The target is a nuclease from Saccharibacter floricola: MQNKPHPLTIIARKYNITMTPHELETILTEIGLSNSALARHVNRSEGNVRQWRKGVSKIPDDVAEWLREYHYFFQKNPPPQRKG

The starting antibody Fv, with its heavy chain (HC) and light chain (LC) each numbered sequentially: VH: DVQLQESGPSLVKPSQTLSLTCSVTGDSVSSNDWSWIRKFPGNRLEYMGFVDDDGEKEYNPSLKSRISITRDTSKNQYYLDLNSVTTEDTATYYCANLYHDYWGQGTLVTVSA VL: DIVLTQSPATLSVTPGNSVSLSCRASQSVDSNLHWYQQKSHESPRLLIKYASELLSGIPSRFSGSGSGTDFTLSINSVETEDFGMYFCQQPYDVIHTFGGGTKLEIK

Predicted structure:
């Protein structure tokens, strides 16, 4: 299990930094997580995810924290590159 | 500027279908989320549902299978159909986009025998 | 459904005095709570989004506070143009809900 959160997650938690729609979009695009996949992971609807991405509602803090940690792991472990 | 305008009947008989049109100018109906909200006598507001920019719909569970929200991108309009109305559906109906704070002027619909 | 309970139902105030309006949610909505004003024969107007973010063009005498389940709209030095209905609204769920409203009226 994760026992050592990303330094940016610790900073966001300490300073109560809300995830913006731009940050959410960047994370989802970079890790390739679809609206439906995110919704299933956090037990919400695809409609909720669309509303977070549009800024209609703010993403819950616990989902944002999880996404930041997931994104950090993805960055540390990039997909295998194909040889040209 | 973006403008929303409701149109439709002001009187509907019980058990019939209430059908309203929202005409949108200044923005494309395919580029935003478009909602219907109603205000009952006594000033209670109810969010009825929406159609999004992909054409997906979400409806208030209290209205369940009675409600349908659709759009026509060629006319730049979206619609409310509410089936099997009763006198409890008497309200002022607004078309709206809550994120941008766009509202129509509202149209009073009375359901009466 | 997330139920929003507004209190008081009616608030009578002499212009120049300050007031606070309460909105209580049946479950946490984090900061997903908006405040609307609706005057007679007008459509609602958004005043504050996300509990405390004042919209451009709204007078600074309006402010919002709270998170989770308890929220407050404050109006410092009420002016005659402020009388009307005030609604809280949660966009936390896909299907939004509104509070029952507070009527702000002249004393």
């Amino acid at each position: 299990m994760q026992n050592k959160p990303h330094p940016l997650t610790i900073i966001a938690r300490k300073y109560n930094i809300t995830m913006t729609p731009h940050e959410l979009e960047t994370i989802l695009t970079e890790i390739g997580l679809s609206n439906s996949a995110l919704a299933r992971h956090v037990n919400r609807s695809e409609g909720n995810v669309r509303q977070w991405r549009k800024g209609v509602s703010k993403i819950p803090d616990d989902v944002a924290e999880w996404l930041r940690e997931y994104h950090y792991f993805f960055q540390k472990n990039p997909p295998p590159q194909r040889k040209g | 500027d973006v403008q929303l305008q409701e149109s439709g009947p002001s009187l509907v008989k019980p058990s019939q279908t209430l059908s309203l049109t929202c005409s949108v100018t200044g923005d494309s109906v395919s580029s935003n989320d478009w909602s219907w909200i109603r205000k009952f006598p006594g000033n209670r507001l109810e969010y009825m549902g929406f159609v999004d920019d992909d054409g997906e719909k979400e409806y208030n569970p209290s209205l369940k299978s009675r409600i349908s929200i659709t759009r026509d991108t060629s006319k730049n309009q979206y619609y409310l159909d509410l089936n099997s109305v009763t006198t409890e559906d008497t309200a002022t109906y607004y078309c709206a986009n809550l994120y941008h704070d766009y509202w129509g002027q509202g149209t009073l619909v009375t359901v009466s025998a | 459904d997330i139920v929003l309970t507004q209190s008081p139902a009616t608030l009578s105030v002499t212009p120049g005095n300050s007031v606070s309006l309460s909105c209580r949610a049946s479950q946490s909505v984090d900061s997903n709570l908006h405040w609307y004003q609706q005057k007679s024969h007008e459509s609602p107007r958004l005043l504050i989004k996300y509990a405390s973010e004042l919209l451009s063009g709204i007078p600074s005498r309006f402010s919002g506070s709270g998170s989770g389940t308890d929220f407050t709209l404050s109006i410092n030095s009420v002016e005659t143009e402020d009388f009307g209905m005030y609604f809280c609204q949660q966009p936390y769920d896909v299907i939004h809900t509104f509070g029952g409203g507070t009527k702000l009226e002249i004393k």

All structures and binding changes here are a computational model's predictions, not measurements.

## Design 1

Problem: What does changing HC tyrosine 99 to glutamine do in CDR-H3?

Solution: Computed binding goes up. Tyr99 rests against target Gly55 and Val56, whereas Gln99 keeps the Val56 contact and hydrogen-bonds to the backbone of target Lys54. A slimmer, flexible polar side chain probably reaches that backbone more easily. This design becomes the template, the best so far, on which further substitutions are made.

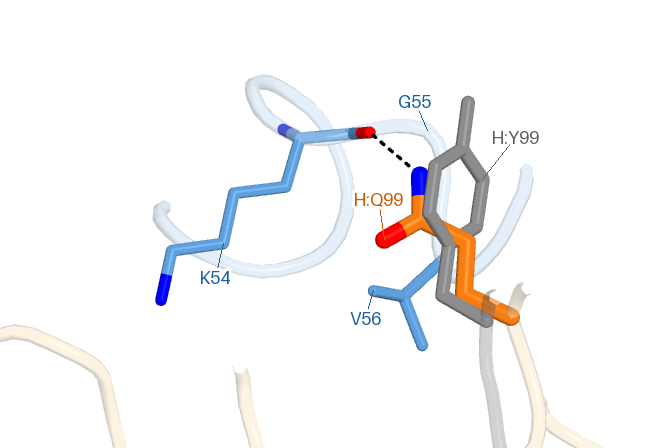
HC tyrosine 99 (gray) to glutamine (orange), with target Lys54, Gly55 and Val56 (blue). These views use one predicted model apiece and draw its polar contacts as dashes; the text goes by what most predictions agree on, which may be fewer bonds.

## Design 2

Problem: How does LC aspartate 30 to lysine, in CDR-L1, fare?

Solution: It ranks far worse than the template. Asp30 lies against target Asp61 and hydrogen-bonds to its backbone, despite their shared negative charge. Lysine might seem a better partner, but the model cannot place this variant reliably. The backbone bond may matter more than the repulsion, and Asp30 stays.

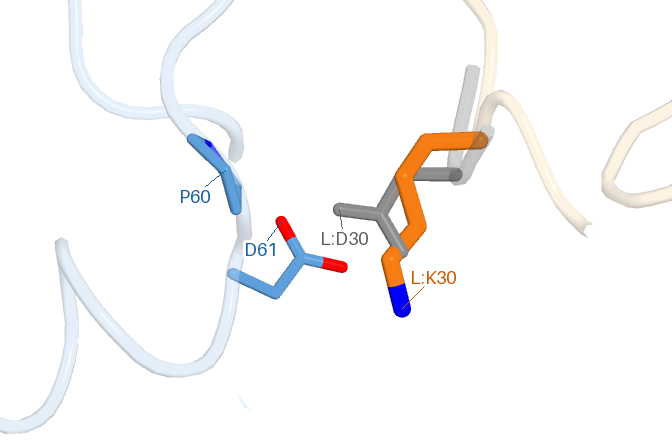
LC aspartate 30 to lysine, with target Pro60 and Asp61.

## Design 3

Problem: What follows from LC glutamate 53 to tryptophan, in CDR-L2?

Solution: Computed binding is about level, so the template stands. Glu53 forms a salt bridge with target Lys58, while Trp53 only grazes target Thr18. LC Ser31 gains a hydrogen bond to that lysine, possibly offsetting the loss.

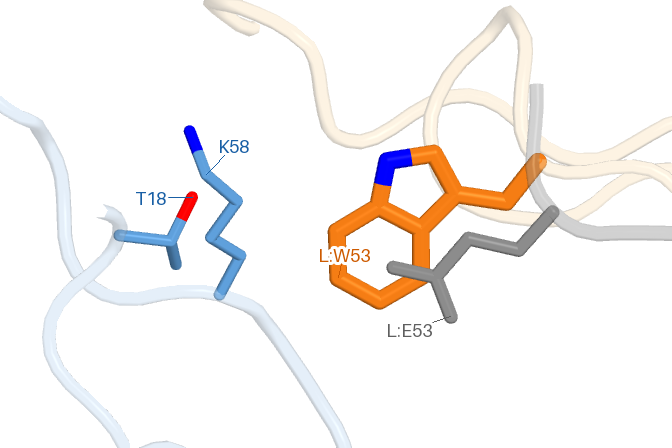
LC glutamate 53 to tryptophan, with target Thr18 and Lys58.

## Design 4

Problem: How does LC aspartate 30 to arginine compare with the template?

Solution: By the model, it is far less likely to bind, and it is discarded. Arginine removes the side chain bonded to the backbone of target Asp61, and no dependable complex emerges. With both positive residues faring badly, this spot seems to need aspartate's short reach and bonding geometry.

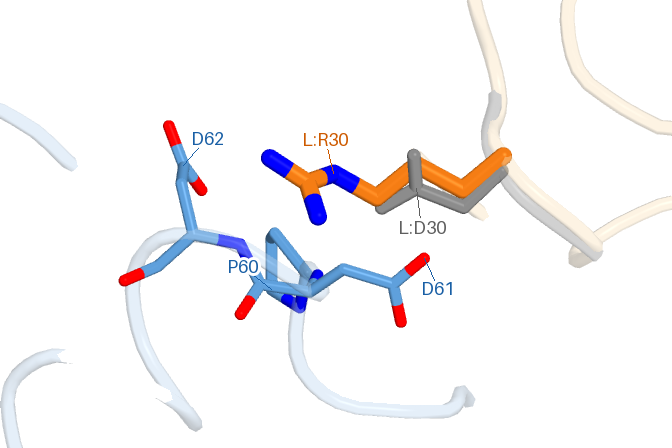
LC aspartate 30 to arginine, overlaid on the template's pose, with target Pro60, Asp61 and Asp62.

## Design 5

Problem: In CDR-L3, what is the effect of LC tyrosine 92 to leucine?

Solution: Computed binding drops steeply. Tyr92 sits against target Arg44 and Pro60, hydrogen-bonding to the arginine through both side chain and backbone. The variant's contacts are uncertain, but leucine lacks the flat ring and hydroxyl that probably secure this patch. Tyr92 is retained.

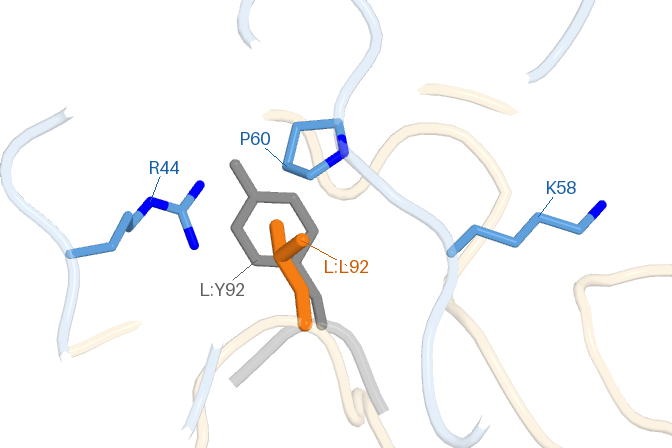
LC tyrosine 92 to leucine, with target Arg44, Lys58 and Pro60.

## Design 6

Problem: Where does LC tyrosine 50 to leucine, in CDR-L2, rank?

Solution: It roughly ties with the template, which is kept. Tyr50 hydrogen-bonds to the backbone of target Gly55 and touches target Ser57 and Lys58. Leu50 keeps only the lysine contact, and LC Glu53 loses its salt bridge, suggesting that the lost interactions are dispensable.

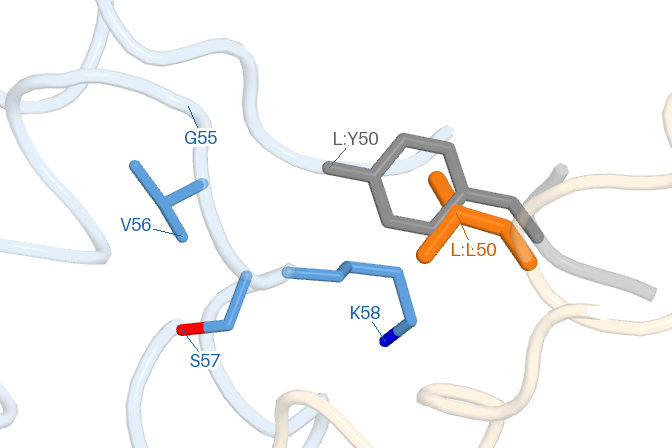
LC tyrosine 50 to leucine, with target Gly55 through Lys58.

## Design 7

Problem: What happens with LC tyrosine 50 to lysine?

Solution: The design is predicted to bind much more weakly and is set aside. Tyrosine lies along the target loop from Gly55 to Lys58, but the variant has no trustworthy placement. A positive charge beside target Lys58 plausibly causes repulsion.

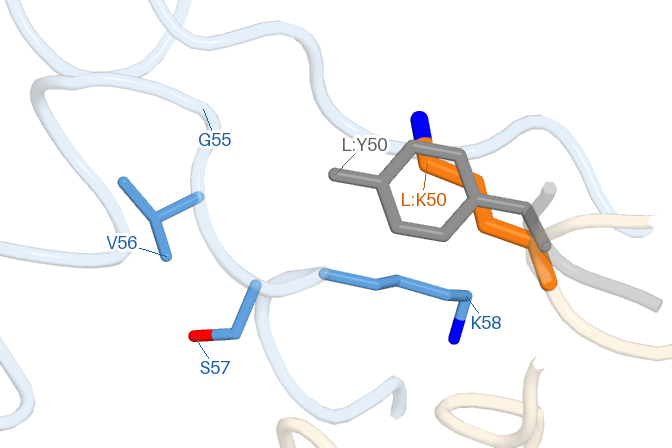
LC tyrosine 50 to lysine, with target Gly55 through Lys58.

## Design 8

Problem: How does the model judge LC glutamate 53 to aspartate?

Solution: It ranks about the same, leaving the template unchanged. The shorter acid loses the salt bridge to target Lys58 and finds no lasting contact, again implying that this bridge contributes little.

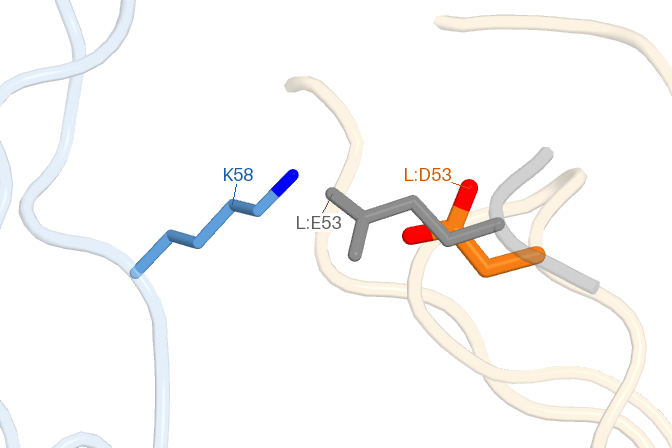
LC glutamate 53 to aspartate, with target Lys58.

## Design 9

Problem: What comes of changing HC glutamine 99 to tryptophan?

Solution: Computed binding goes down, so Gln99 remains. Glutamine bonds to the backbone of target Lys54 and touches target Val56, while the tryptophan variant cannot be positioned with confidence. Both aromatic residues trail glutamine here, which suggests that bulky rings fit less well.

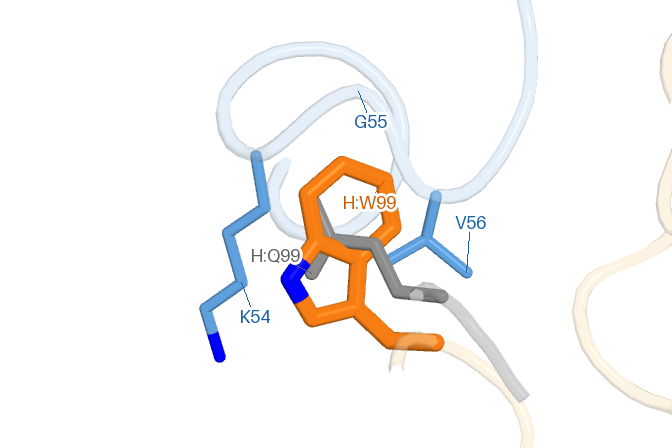
HC glutamine 99 to tryptophan, with target Lys54, Gly55 and Val56.

## Design 10

Problem: How does LC tyrosine 50 to threonine perform?

Solution: Predicted binding is essentially unchanged, and the template holds. Of tyrosine's contacts, Thr50 keeps only target Lys58. That lysine trades its salt bridge with LC Glu53 for one with LC Asp30 and also meets LC Ser31, while HC Asp33 settles against target Lys54. These rearrangements may compensate for the missing ring.

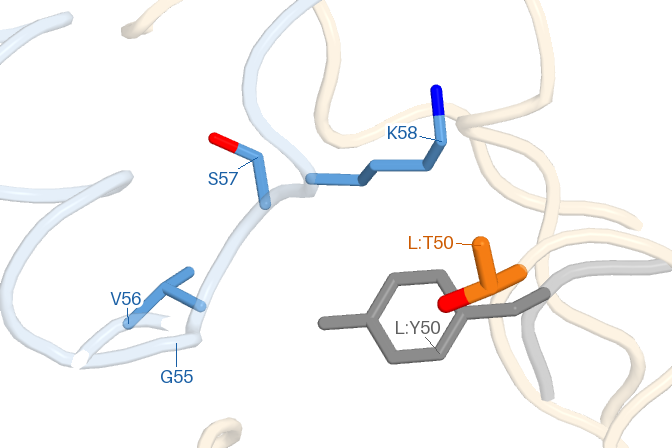
LC tyrosine 50 to threonine, with target Gly55 through Lys58.

## Design 11

Problem: What does LC aspartate 93 to isoleucine do in CDR-L3?

Solution: The substitution is predicted to weaken binding greatly and is dropped. Asp93 forms a salt bridge with target Arg44 in the starting design, but in the template it only brushes target Arg44, Asn48 and Gln51. The variant yields no reliable structure. Such light contacts do not explain the loss, though a hydrophobic group may suit these polar surroundings poorly.

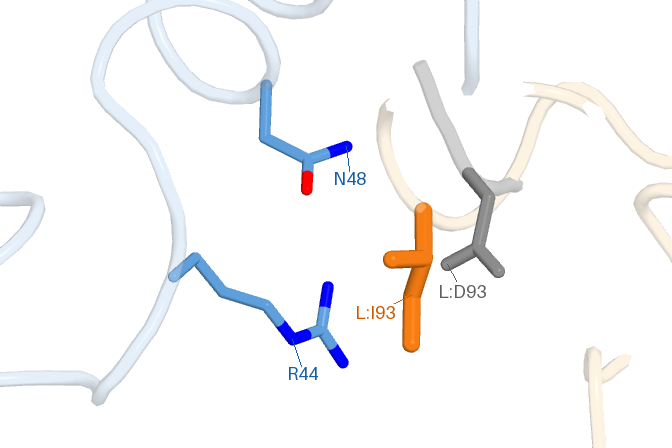
LC aspartate 93 to isoleucine, with target Arg44 and Asn48.

## Design 12

Problem: In CDR-L2, how does LC alanine 51 to valine fare?

Solution: It ranks better, and Val51 joins HC Gln99 in the template. Neither alanine nor valine touches the target consistently, so contacts do not explain the gain. The branched side chain might steady its own loop.

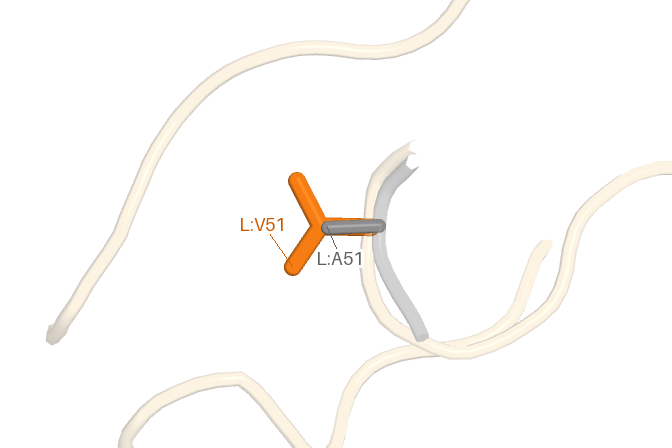
LC alanine 51 to valine, with no target residue near enough to show.

## Design 13

Problem: What results from HC glutamate 58 to phenylalanine, in CDR-H2?

Solution: Computed binding falls sharply. Glu58 forms a salt bridge with target Arg50, whereas Phe58 leans on target Gly47. HC Asp52 also loses its bridge to target Lys54. The lost charge pairs apparently outweigh a hydrogen bond gained between the LC Pro91 backbone and target Ser57. The template keeps Glu58.

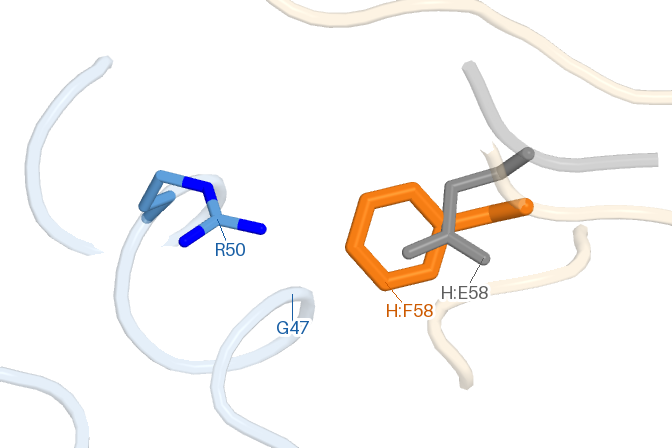
HC glutamate 58 to phenylalanine, with target Gly47 and Arg50.

## Design 14

Problem: Where does LC aspartate 93 to tyrosine rank?

Solution: It ranks far worse and is not carried forward. Aspartate's glancing contacts with target Arg44, Asn48 and Gln51 give way to an uncertain complex. As with isoleucine, the cause is unclear, but added bulk or lost negative charge could account for both.

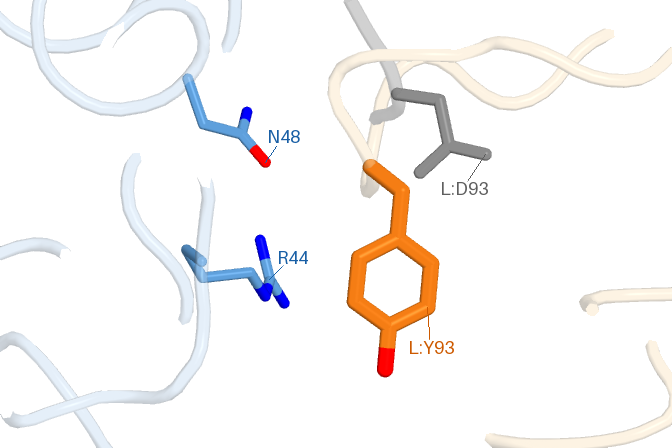
LC aspartate 93 to tyrosine, with target Arg44 and Asn48.

## Design 15

Problem: What is the effect of HC glutamate 56 to tyrosine, in CDR-H2?

Solution: The design is predicted to bind much more tightly and becomes the template. Glu56 has no stable target contact, but Tyr56 lies against target Glu46, Gly47 and Arg50 and hydrogen-bonds to the Gly47 backbone. HC Asp54 gains a salt bridge to target Arg50, and HC Glu58 gains hydrogen bonds to target Ser45 and the Gly47 backbone. Covering this helix probably outweighs two losses: the LC Tyr92 backbone bond to target Arg44, and LC Val94's packing against target Gln51.

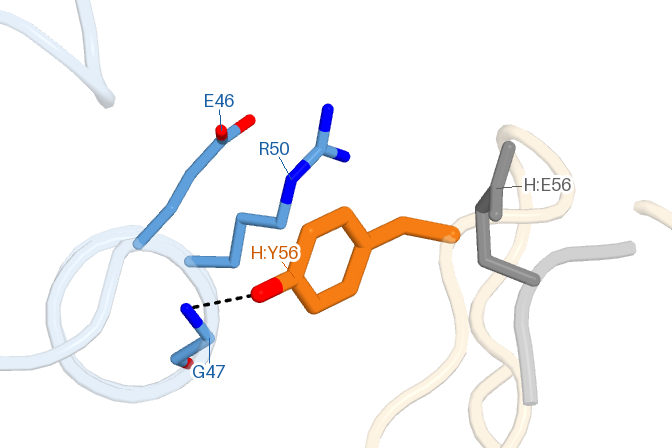
HC glutamate 56 to tyrosine, with target Glu46, Gly47 and Arg50.

## What the predictions favor

The best design overall combines HC Gln99, HC Tyr56 and LC Val51, and ranks far better than the start: VH: DVQLQESGPSLVKPSQTLSLTCSVTGDSVSSNDWSWIRKFPGNRLEYMGFVDDDGYKEYNPSLKSRISITRDTSKNQYYLDLNSVTTEDTATYYCANLQHDYWGQGTLVTVSA VL: DIVLTQSPATLSVTPGNSVSLSCRASQSVDSNLHWYQQKSHESPRLLIKYVSELLSGIPSRFSGSGSGTDFTLSINSVETEDFGMYFCQQPYDVIHTFGGGTKLEIK

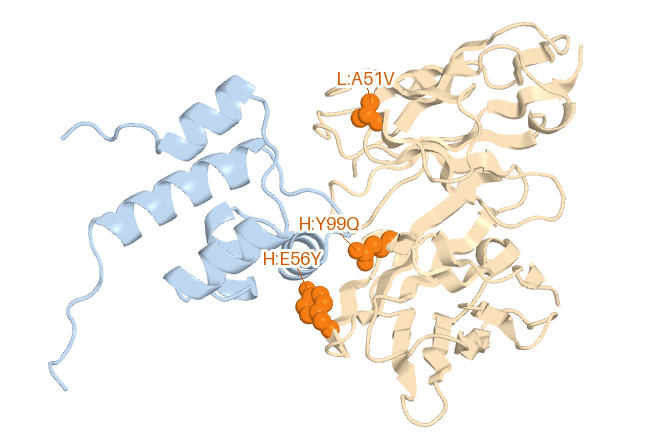
The final complex, with the target pale blue, the binder pale orange and the substituted side chains as orange spheres.

On the HC, the predictions favor acids facing target Arg50 and Lys54, supplied in the final design by Asp33, Asp52, Asp53 and Asp54, with Glu58 hydrogen-bonding nearby. They also favor tyrosine at HC 56 against the target helix, and a slender hydrogen-bonding glutamine at HC 99.

On the LC, they favor Tyr92 against target Arg44 and Pro60, short acids at 30 and 93, and valine at 51. LC 53 tolerates losing its salt bridge, and LC 50 accepts the neutral replacements leucine and threonine.

The changes to avoid, by the model, are positive charges at LC 30 or 50, large uncharged residues at LC 93, leucine at LC 92, and aromatic rings at HC 58 or 99.